Editing a nanobody against a DUF302 domain-containing protein

Target, a DUF302 domain-containing protein from Sulfolobaceae (possibly a single domain of it): MFNVKECKLGFNECVKTLIERIKSSGAEVFAIIDHSENARKVGLSLEPTIVIYFGNPSVGTLLMLHNRHVAYELPLRFLVWSENNVVKIGYRKPSEVGEEYDIRNKELLDKMDKFVEGLLSNL

Starting nanobody (VHH): QVQLVESGGGLVQPGRSLRLSCAASGYDDDIDFAAWYRQAPGKQRELVASIYVDLFTNYADSVKGRFTISRDNGKNTVYLQMNSLKPEDTAVYYCNVDFGKYWGQGTQVTVSS

Computed backbone of the complex, before any changes:
């Protein structure tokens, strides 16, 4: 299931805040894919749309040791986009992803849910 | 109303240890994200250490191997164990909870001969 939350900040500030929170938590930003910039490069217009790829290799490896196929869903992602001047953040809960891959470490998945949703607190 | 109160600062000689505590009152949930920042005179506040949901710890390069962050959710308290203190660790240390939402008033740490 895909979850959506409104961000009360402007687009650039929302992205900057998320990146800062990810880094201060001790997680890593692995990549940022800017879909609107990619669209501009081919002469198309898209309202601001980016994907932030983030996580921690130690945690991701624990999931993959249980079921290697979950690597297809990692690292974790935030989709951030602007839609009619409303900034939104999309994500999947790690526990929902883990359930699809029959990962039974409920304690770890609950902590990962807290990690992801805590990054969105008061946005 | 959430309040953070730091304690455990003081004047110590180089090479000694201190343990800082940050007690959170009025905080109804477990403390998931907590951090220690420090600010020396004339410098910007910098991250020293953070802990998040028992999955991640992070340390500034200048304190790795010497400082340890921990928390006790039964007491709503965050700790910073500071070993092998150096004069350059002199600063006001601030506790932060919830990614900058709540800040303490700070506790002074002075490392001097």
């Amino acid at each position: 299931m895909f979850n959506v939350k409104e961000c009360k900040l402007g687009f650039n500030e929302c992205v900057k805040t998320l990146i800062e929170r990810i880094k201060s938590s001790g997680a890593e930003v692995f990549a940022i894919i800017d879909h609107s910039e990619n669209a501009r490069k081919v002469g198309l217009s898209l309202e601001p749309t980016i994907v932030i790829y983030f996580g921690n290799p130690s945690v991701g490896t624990l999931l993959m040791l249980h079921n290697r196929h979950v690597a297809y869903e990692l690292p974790l992602r935030f989709l951030v986009w602007s839609e009619n001047n409303v900034v939104k953040i999309g994500y999947r809960k790690p526990s929902e992803v883990g359930e699809e891959y029959d990962i039974r470490n409920k304690e770890l998945l609950d902590k990962m849910d807290k990690f992801v949703e805590g990054l969105l607190s008061n946005l | 109303q959430v309040q953070l109160v730091e304690s455990g600062g003081g004047l110590v000689q180089p090479g000694r240890s201190l343990r800082l505590s940050c007690a959170a009152s009025g905080y109804d949930d477990d403390i998931d994200f907590a951090a220690w920042y420090r600010q020396a005179p004339g410098k910007q506040r910098e991250l020293v250490a953070s802990i998040y949901v028992d999955l991640f710890t992070n340390y500034a390069d200048s304190v790795k191997g010497r400082f340890t962050i921990s928390r006790d959710n039964g007491k709503n308290t965050v700790y910073l164990q500071m070993n092998s203190l150096k004069p350059e660790d002199t600063a006001v240390y601030y506790c932060n909870v919830d990614f900058g939402k709540y800040w303490g008033q700070g506790t002074q740490v002075t490392v001097s001969s």

Residues are numbered sequentially along each chain, not by an antibody scheme. The effect of each edit, like every structure described here, is computed rather than measured.

The site is largely helical. It spans target R21 to A27, target N56 and V59, and a stretch from target L108 to N122. The nanobody initially covers it with CDR2, flanked by CDR1, CDR3 and framework L47. Each mutant derives from the current lead and is compared with it. Residues belong to the nanobody unless assigned to the target.

1. At first pass, N58D with K101R seems to hurt predicted binding severely. In the lead, N58 of CDR2 rests on target G26 and K101 of CDR3 on target N122, but the mutant cannot be placed reliably. Since the second edit conserves charge, an acid beside the target's glycine loop is the likelier problem.

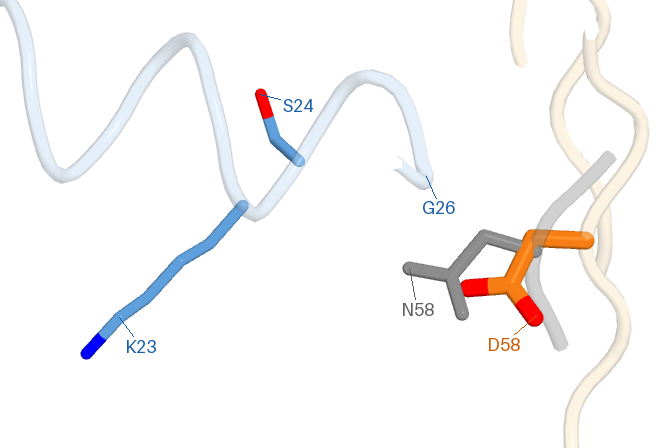
N58D beside target K23, S24 and G26, with the old side chain gray, the new one orange and target residues blue. Each close-up shows one of several predicted models, with close polar atoms joined by dashes; some don't hold up in repeat predictions, and the text doesn't count them.

2. In the Y52L, V53A mutant, the predicted interaction is greatly weakened. Y52 lies against target S25, F115 and L119 and hydrogen-bonds to the backbone of target K114, F115 and L119, while V53 touches target K114 and F115. Both edits shrink CDR2 side chains and one removes a hydroxyl, but no dependable pose shows which matters.

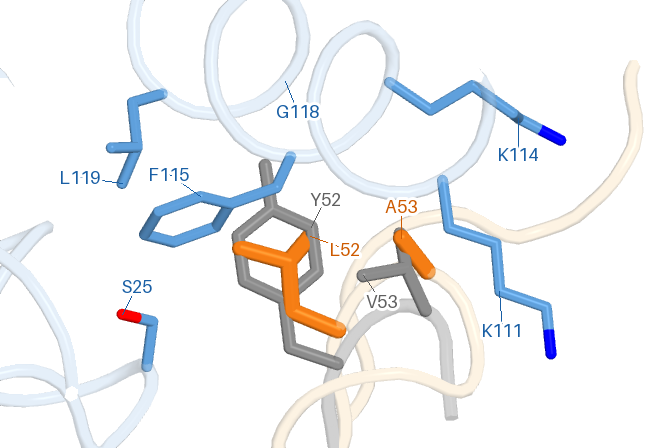
Y52L and V53A near target S25, K114, F115 and L119.

3. After Y52F and V53A, modelled binding moves downward, again with an uncertain pose. Phenylalanine retains the ring but cannot make tyrosine's side-chain hydrogen bonds. The loss is smaller than with leucine, so in this background the ring may preserve some packing against target F115.

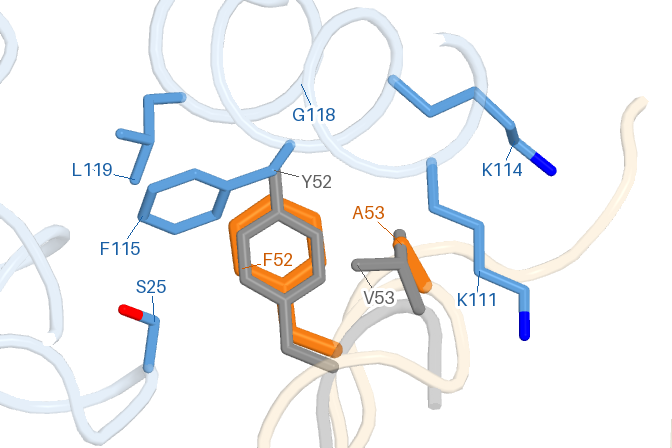
Y52F and V53A near target S25, K114, F115 and L119.

4. The mutant carrying V53E and F99Y is predicted to be a far worse binder. V53 adjoins target F115, and F99 of CDR3 lies on target R21, S25 and L119. Both edits add polarity at greasy contacts, a plausible cost, although the new arrangement is unresolved.

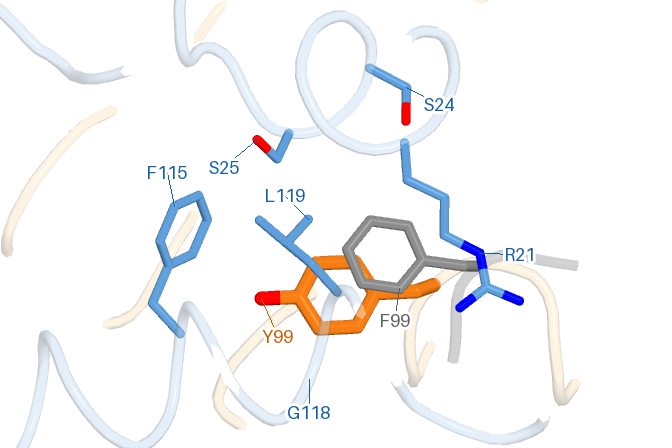
F99Y with target R21, S25 and L119.

5. Taken together, F33G, Y52V and D54E seem neutral for predicted binding. G33 gives up the CDR1 ring's contact with target S24 and S25. V52 still touches target S25 and F115 but loses the hydrogen bonds, and V53 disengages. E54, where aspartate only grazed target K111, forms a salt bridge and a backbone hydrogen bond with it, though near the like-charged target E107. New hydrogen bonds from Y37 to target S24 and from S50 to the target S25 backbone may also offset the losses. The lead is unchanged.

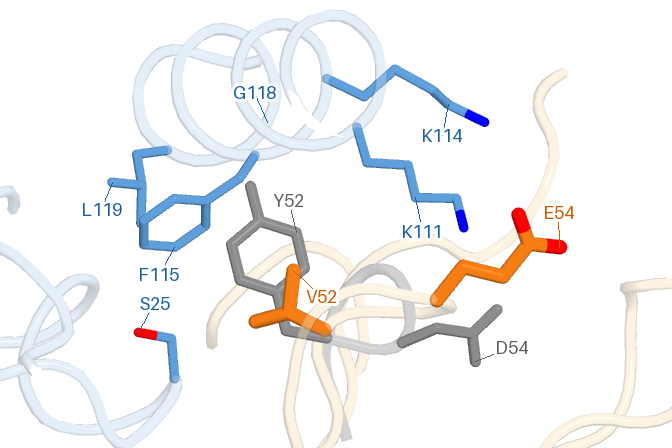
Y52V and D54E near target S25, K111 and F115.

6. With D32L, V53T and L55V, the modelled interaction is much weaker and has no settled geometry. Leucine cannot keep the salt bridge from D32 to target K114, and threonine brings a hydroxyl toward target F115. Valine may be too short to replace L55 against target V59, K111 and M112.

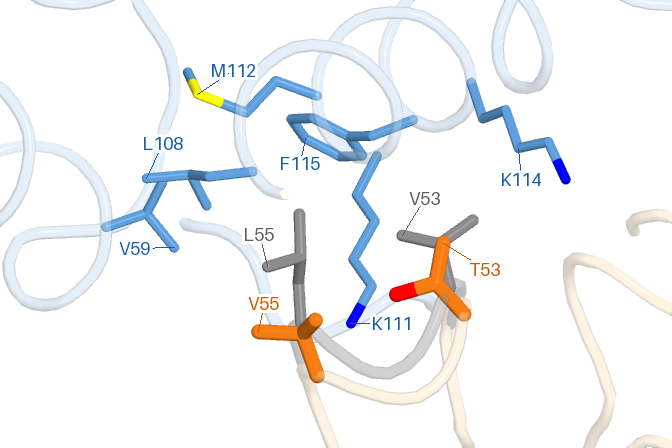
L55V and V53T, overlaid on the lead's pose, near target V59, M112 and F115.

7. Following T57N, G100N and K101R, predicted binding moves upward, and this mutant becomes the current lead. Positions 57 and 100 make no persistent contact before or after. R101 keeps lysine's packing on target N122 and adds a hydrogen bond, for which its guanidinium is well suited. That is the visible gain, but indirect effects of the asparagines cannot be excluded.

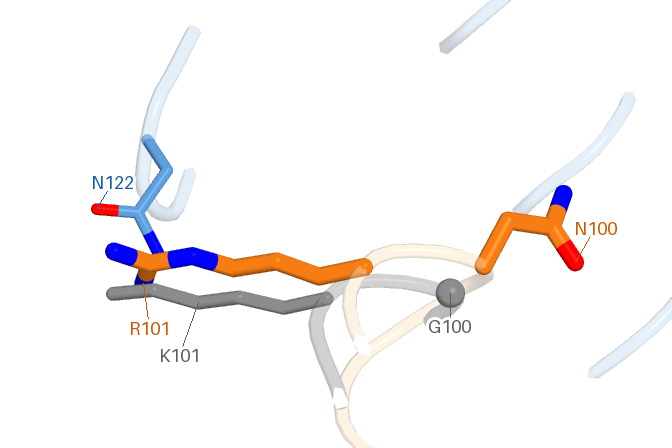
K101R and G100N with target N122.

8. The S50R, Y52G, N58S mutant is computed to be a far worse binder, with no reliable placement. S50 hydrogen-bonds to the backbone of target S24, a close approach that may leave no room for arginine. The other edits remove the tyrosine ring and shorten the side chain over target G26.

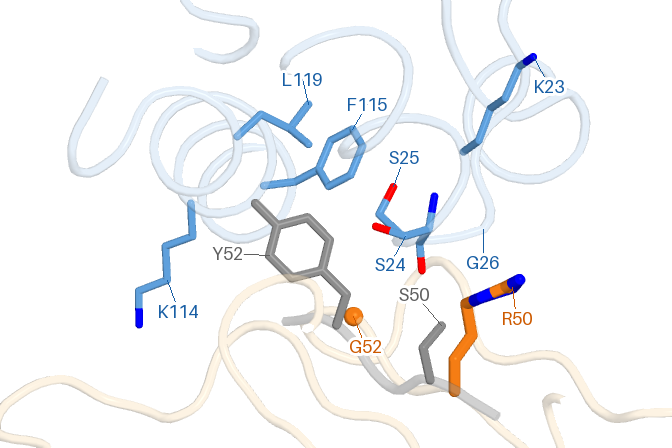
S50R and Y52G near target S24, S25 and F115.

9. The CDR3 edits D98E, F99W and R101K seem to hurt predicted binding. E98 keeps aspartate's hydrogen bond to target N122, but K101 loses arginine's. W99 retains target R21 and L119 while trading target S25 for G118. Meanwhile Y52 loses its packing on target L119 and V53 on target F115, so the larger ring may disturb CDR2 here.

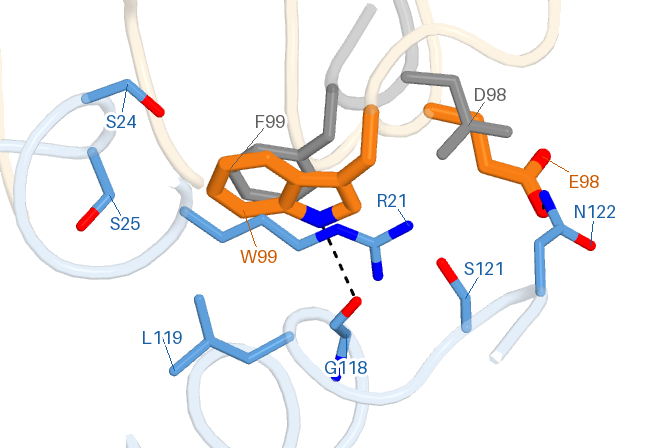
F99W and D98E near target R21, G118, L119 and N122.

10. In the D54H, F56S, R101Y mutant, the predicted interaction is greatly weakened and the pose becomes doubtful. D54 only brushes target K111, whereas F56 sits against target N56, V59 and F115, a surface serine is too small to cover. Tyrosine also replaces the arginine bonded to target N122, so the cost may be shared.

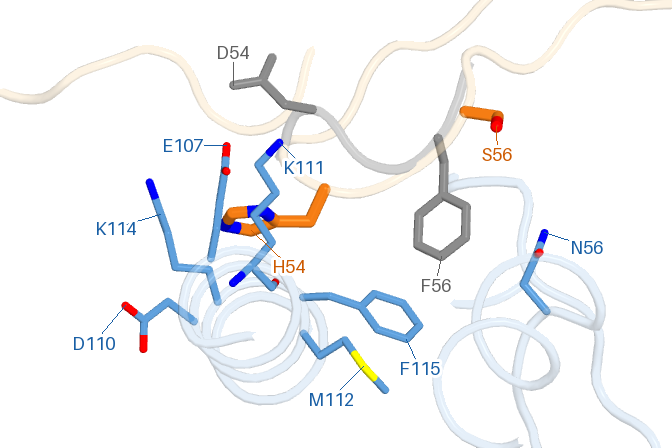
F56S and D54H, overlaid on the lead's pose, near target N56, K111 and F115.

11. After V53R, L55Y and N58Q, modelled binding falls steeply, leaving no trustworthy pose. Arginine would bring positive charge toward target K114, and tyrosine may crowd L55's place against target K111 and M112. Glutamine lengthens the side chain at target G26, to unknown effect.

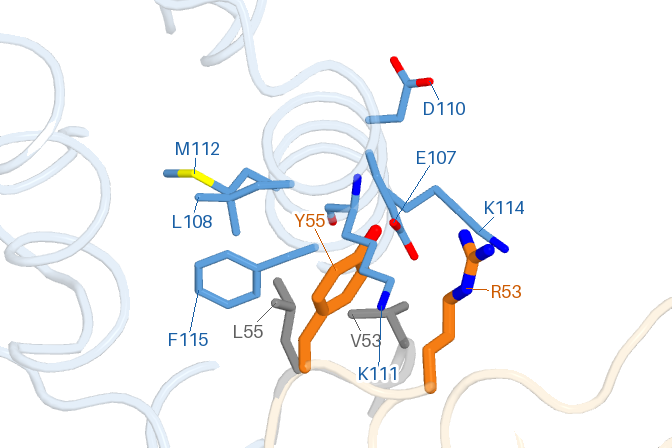
L55Y and V53R, overlaid on the lead's pose, near target K111, M112 and K114.

12. Y52G with L55I is probably a neutral change for predicted binding, and is not retained. G52 loses all of tyrosine's side-chain contacts but forms a backbone-to-backbone hydrogen bond with target S25. I55 keeps target K111 and M112 and adds target L108. CDR1 appears to compensate: F33 leaves target S24 for target F115 and G118, and D30 pairs with target K114.

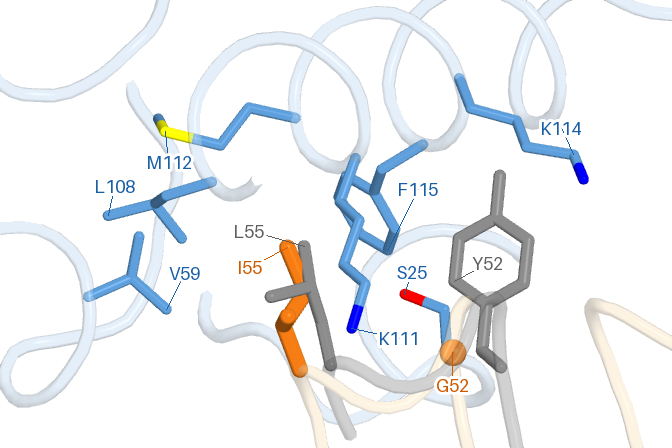
L55I and Y52G near target S25, L108, M112 and F115.

13. F33N, D54S and F56Q together seem to hurt predicted binding badly. Amides replace the ring on target S24 and the ring on target V59 and F115, while the acid near target K111 disappears. No credible pose emerges, but because F33G was tolerated in mutant 5, the loss of F56 is the stronger suspect.

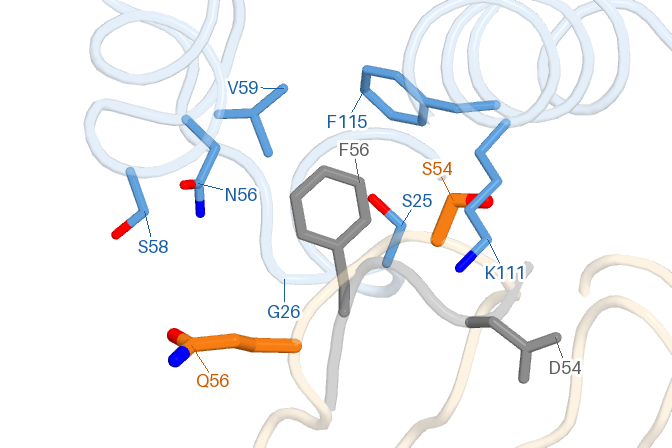
F56Q and D54S, overlaid on the lead's pose, near target N56, V59, K111 and F115.

14. In the F33Y, S50G, Y52F mutant, the computed interaction is much weakened, and its geometry is uncertain. The hydroxyls of S50 and Y52, both residues that bond to the target backbone, go at once, and another appears near target S24. Unlike mutants 5 and 12, this one shows no compensating arrangement.

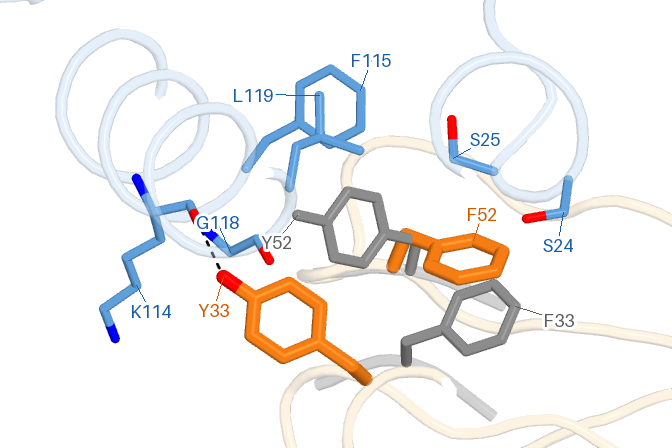
Y52F and F33Y near target S24, S25, F115 and L119.

15. With D32E and N58F, predicted binding rises, making this mutant the current lead. E32 preserves the salt bridge to target K114. F58 lies on target G26 as asparagine did, and F56 gains contact with target A27. Glycine leaves its backbone exposed to a flat ring, which suggests a benefit from F58, though neither edit is tested alone.

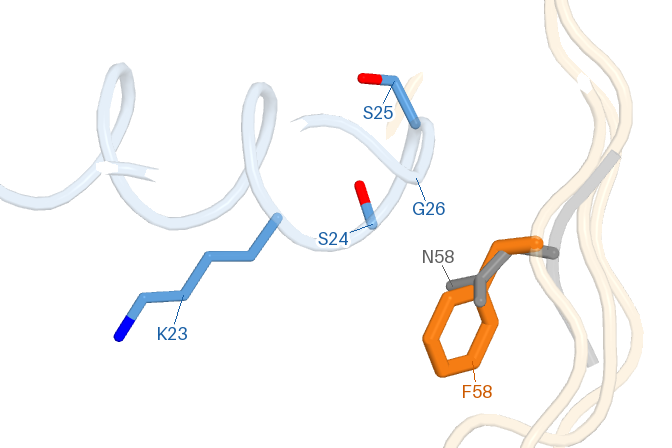
N58F beside target S24, S25 and G26.

16. The Y52L, F99W, N100T mutant is predicted to be a better binder and takes over as the current lead. L52 keeps target F115, G118 and L119, giving up target S25 and the hydrogen bonds. W99 stays on target R21 and L119 and gains a hydrogen bond to the target G118 backbone. T100 makes no lasting contact, where asparagine grazed target E20, and the E32 salt bridge is lost. Y52L and F99W each appeared in a poorer mutant earlier, so the smaller leucine may be making room for the larger indole.

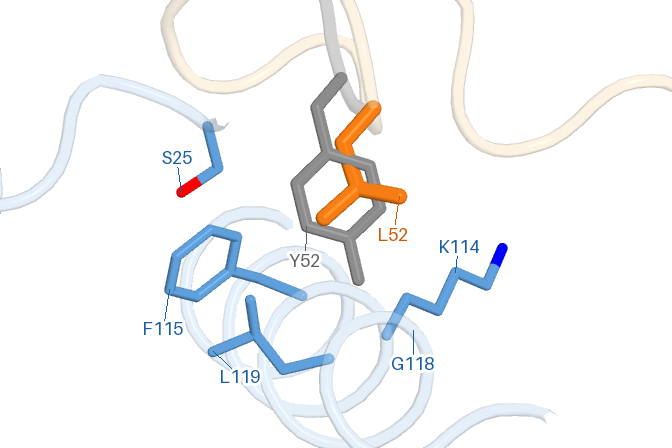
Y52L near target F115, G118 and L119.

17. E32D with V53A seems to leave predicted binding unchanged, so the lead stands. E32 only skims target G118 and S121, and D32 has no stable contact. A53 still touches target K114 and F115, as valine did. The L52 and A53 pair that fared poorly in mutant 2 is thus tolerated in this background.

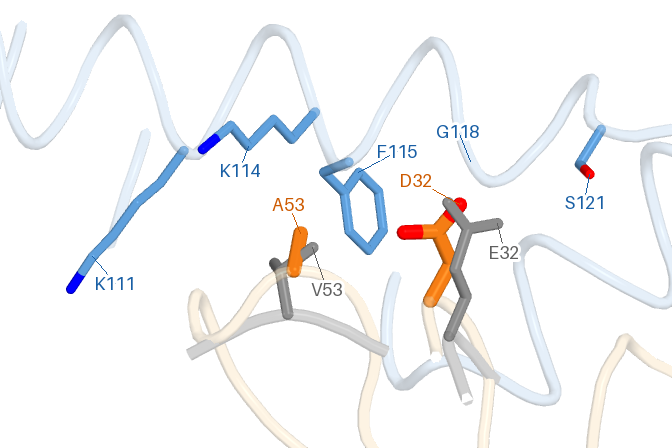
V53A and E32D near target K114, F115, G118 and S121.

18. In the F33I, L52F, W99F mutant, the modelled interaction is greatly weakened. I33 meets target G118, where phenylalanine brushed target S24 and S25. F52 retains leucine's contacts and adds target S25. F99 packs against target R21, G118 and L119 but lacks the indole NH to bond with the backbone. D54 also loses its backbone hydrogen bond to target K111, while R101 gains a bond to target N122. The lost bonds may contribute, but the contacts hardly explain so large a drop.

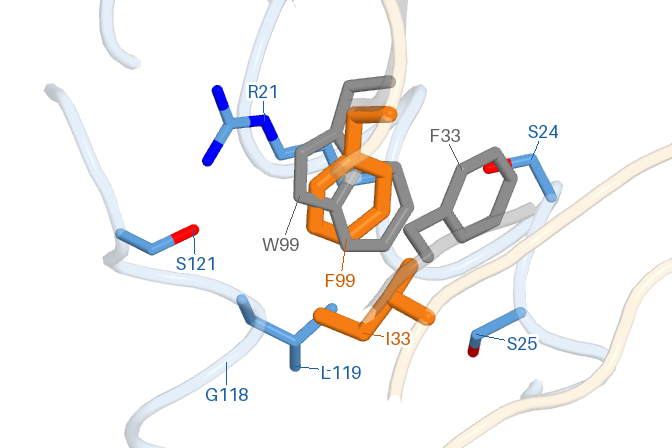
W99F and F33I near target R21, S24, G118 and L119.

19. After S50W, L55P and F58D, predicted binding moves sharply downward, with no dependable pose. Tryptophan puts bulk where serine bonds to target S24. Proline constrains CDR2 and removes leucine's reach to target V59, K111 and M112, while aspartate replaces the ring over target G26. Any of these could be disruptive.

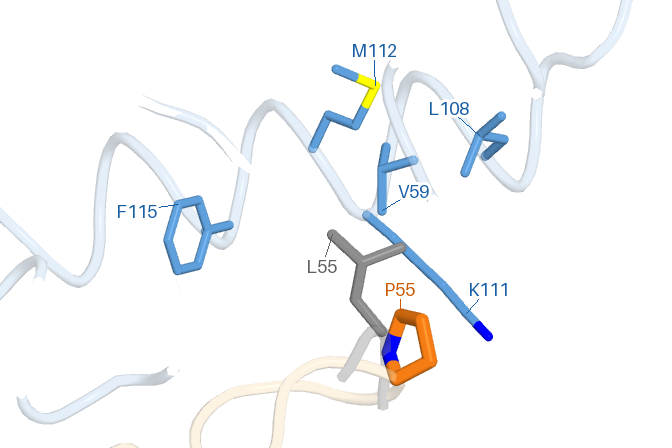
L55P, overlaid on the lead's pose, near target V59, K111 and M112.

The best design overall is mutant 16, which has a confidently modelled interface and is predicted to bind far better than the start. It carries D32E, Y52L, T57N, N58F, F99W, G100T and K101R.

Final sequence: QVQLVESGGGLVQPGRSLRLSCAASGYDDDIEFAAWYRQAPGKQRELVASILVDLFNFYADSVKGRFTISRDNGKNTVYLQMNSLKPEDTAVYYCNVDWTRYWGQGTQVTVSS

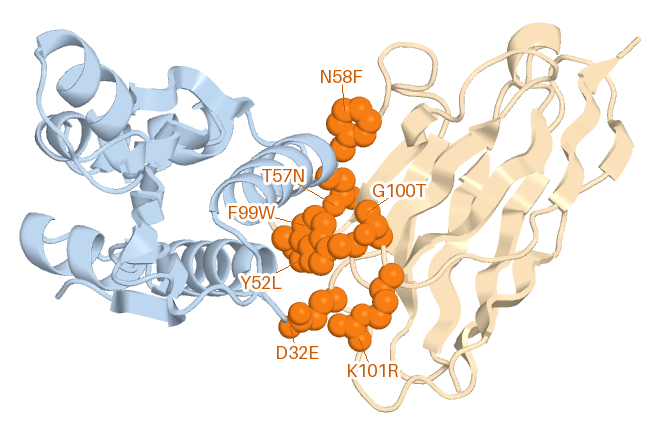
The final complex, with the target pale blue, the nanobody pale orange and side chains that differ from the start as orange spheres.

The predictions favor a mostly hydrophobic CDR2 spread around target F115, although the grouped edits leave each position's share uncertain. They point to leucine or isoleucine at 55 against target M112, phenylalanine at 56 against target V59 and F115, and a small nonpolar residue at 53. Phenylalanine at 58 suits target G26. Position 52 depends on its neighbours and does best as leucine alongside W99, which covers target R21 and L119 and bonds to the target G118 backbone. Backbone hydrogen bonds between S50 and target S24, and between D54 and target K111, complete the core. Arginine at 101 may help at the edge, whereas the salt bridge from position 32 appears dispensable.

The changes to avoid, each seen only in mutants predicted to bind worse, are replacing S50, phenylalanine at 52, polar or charged residues at 53 or 56, valine, tyrosine or proline at 55, and aspartate at 58.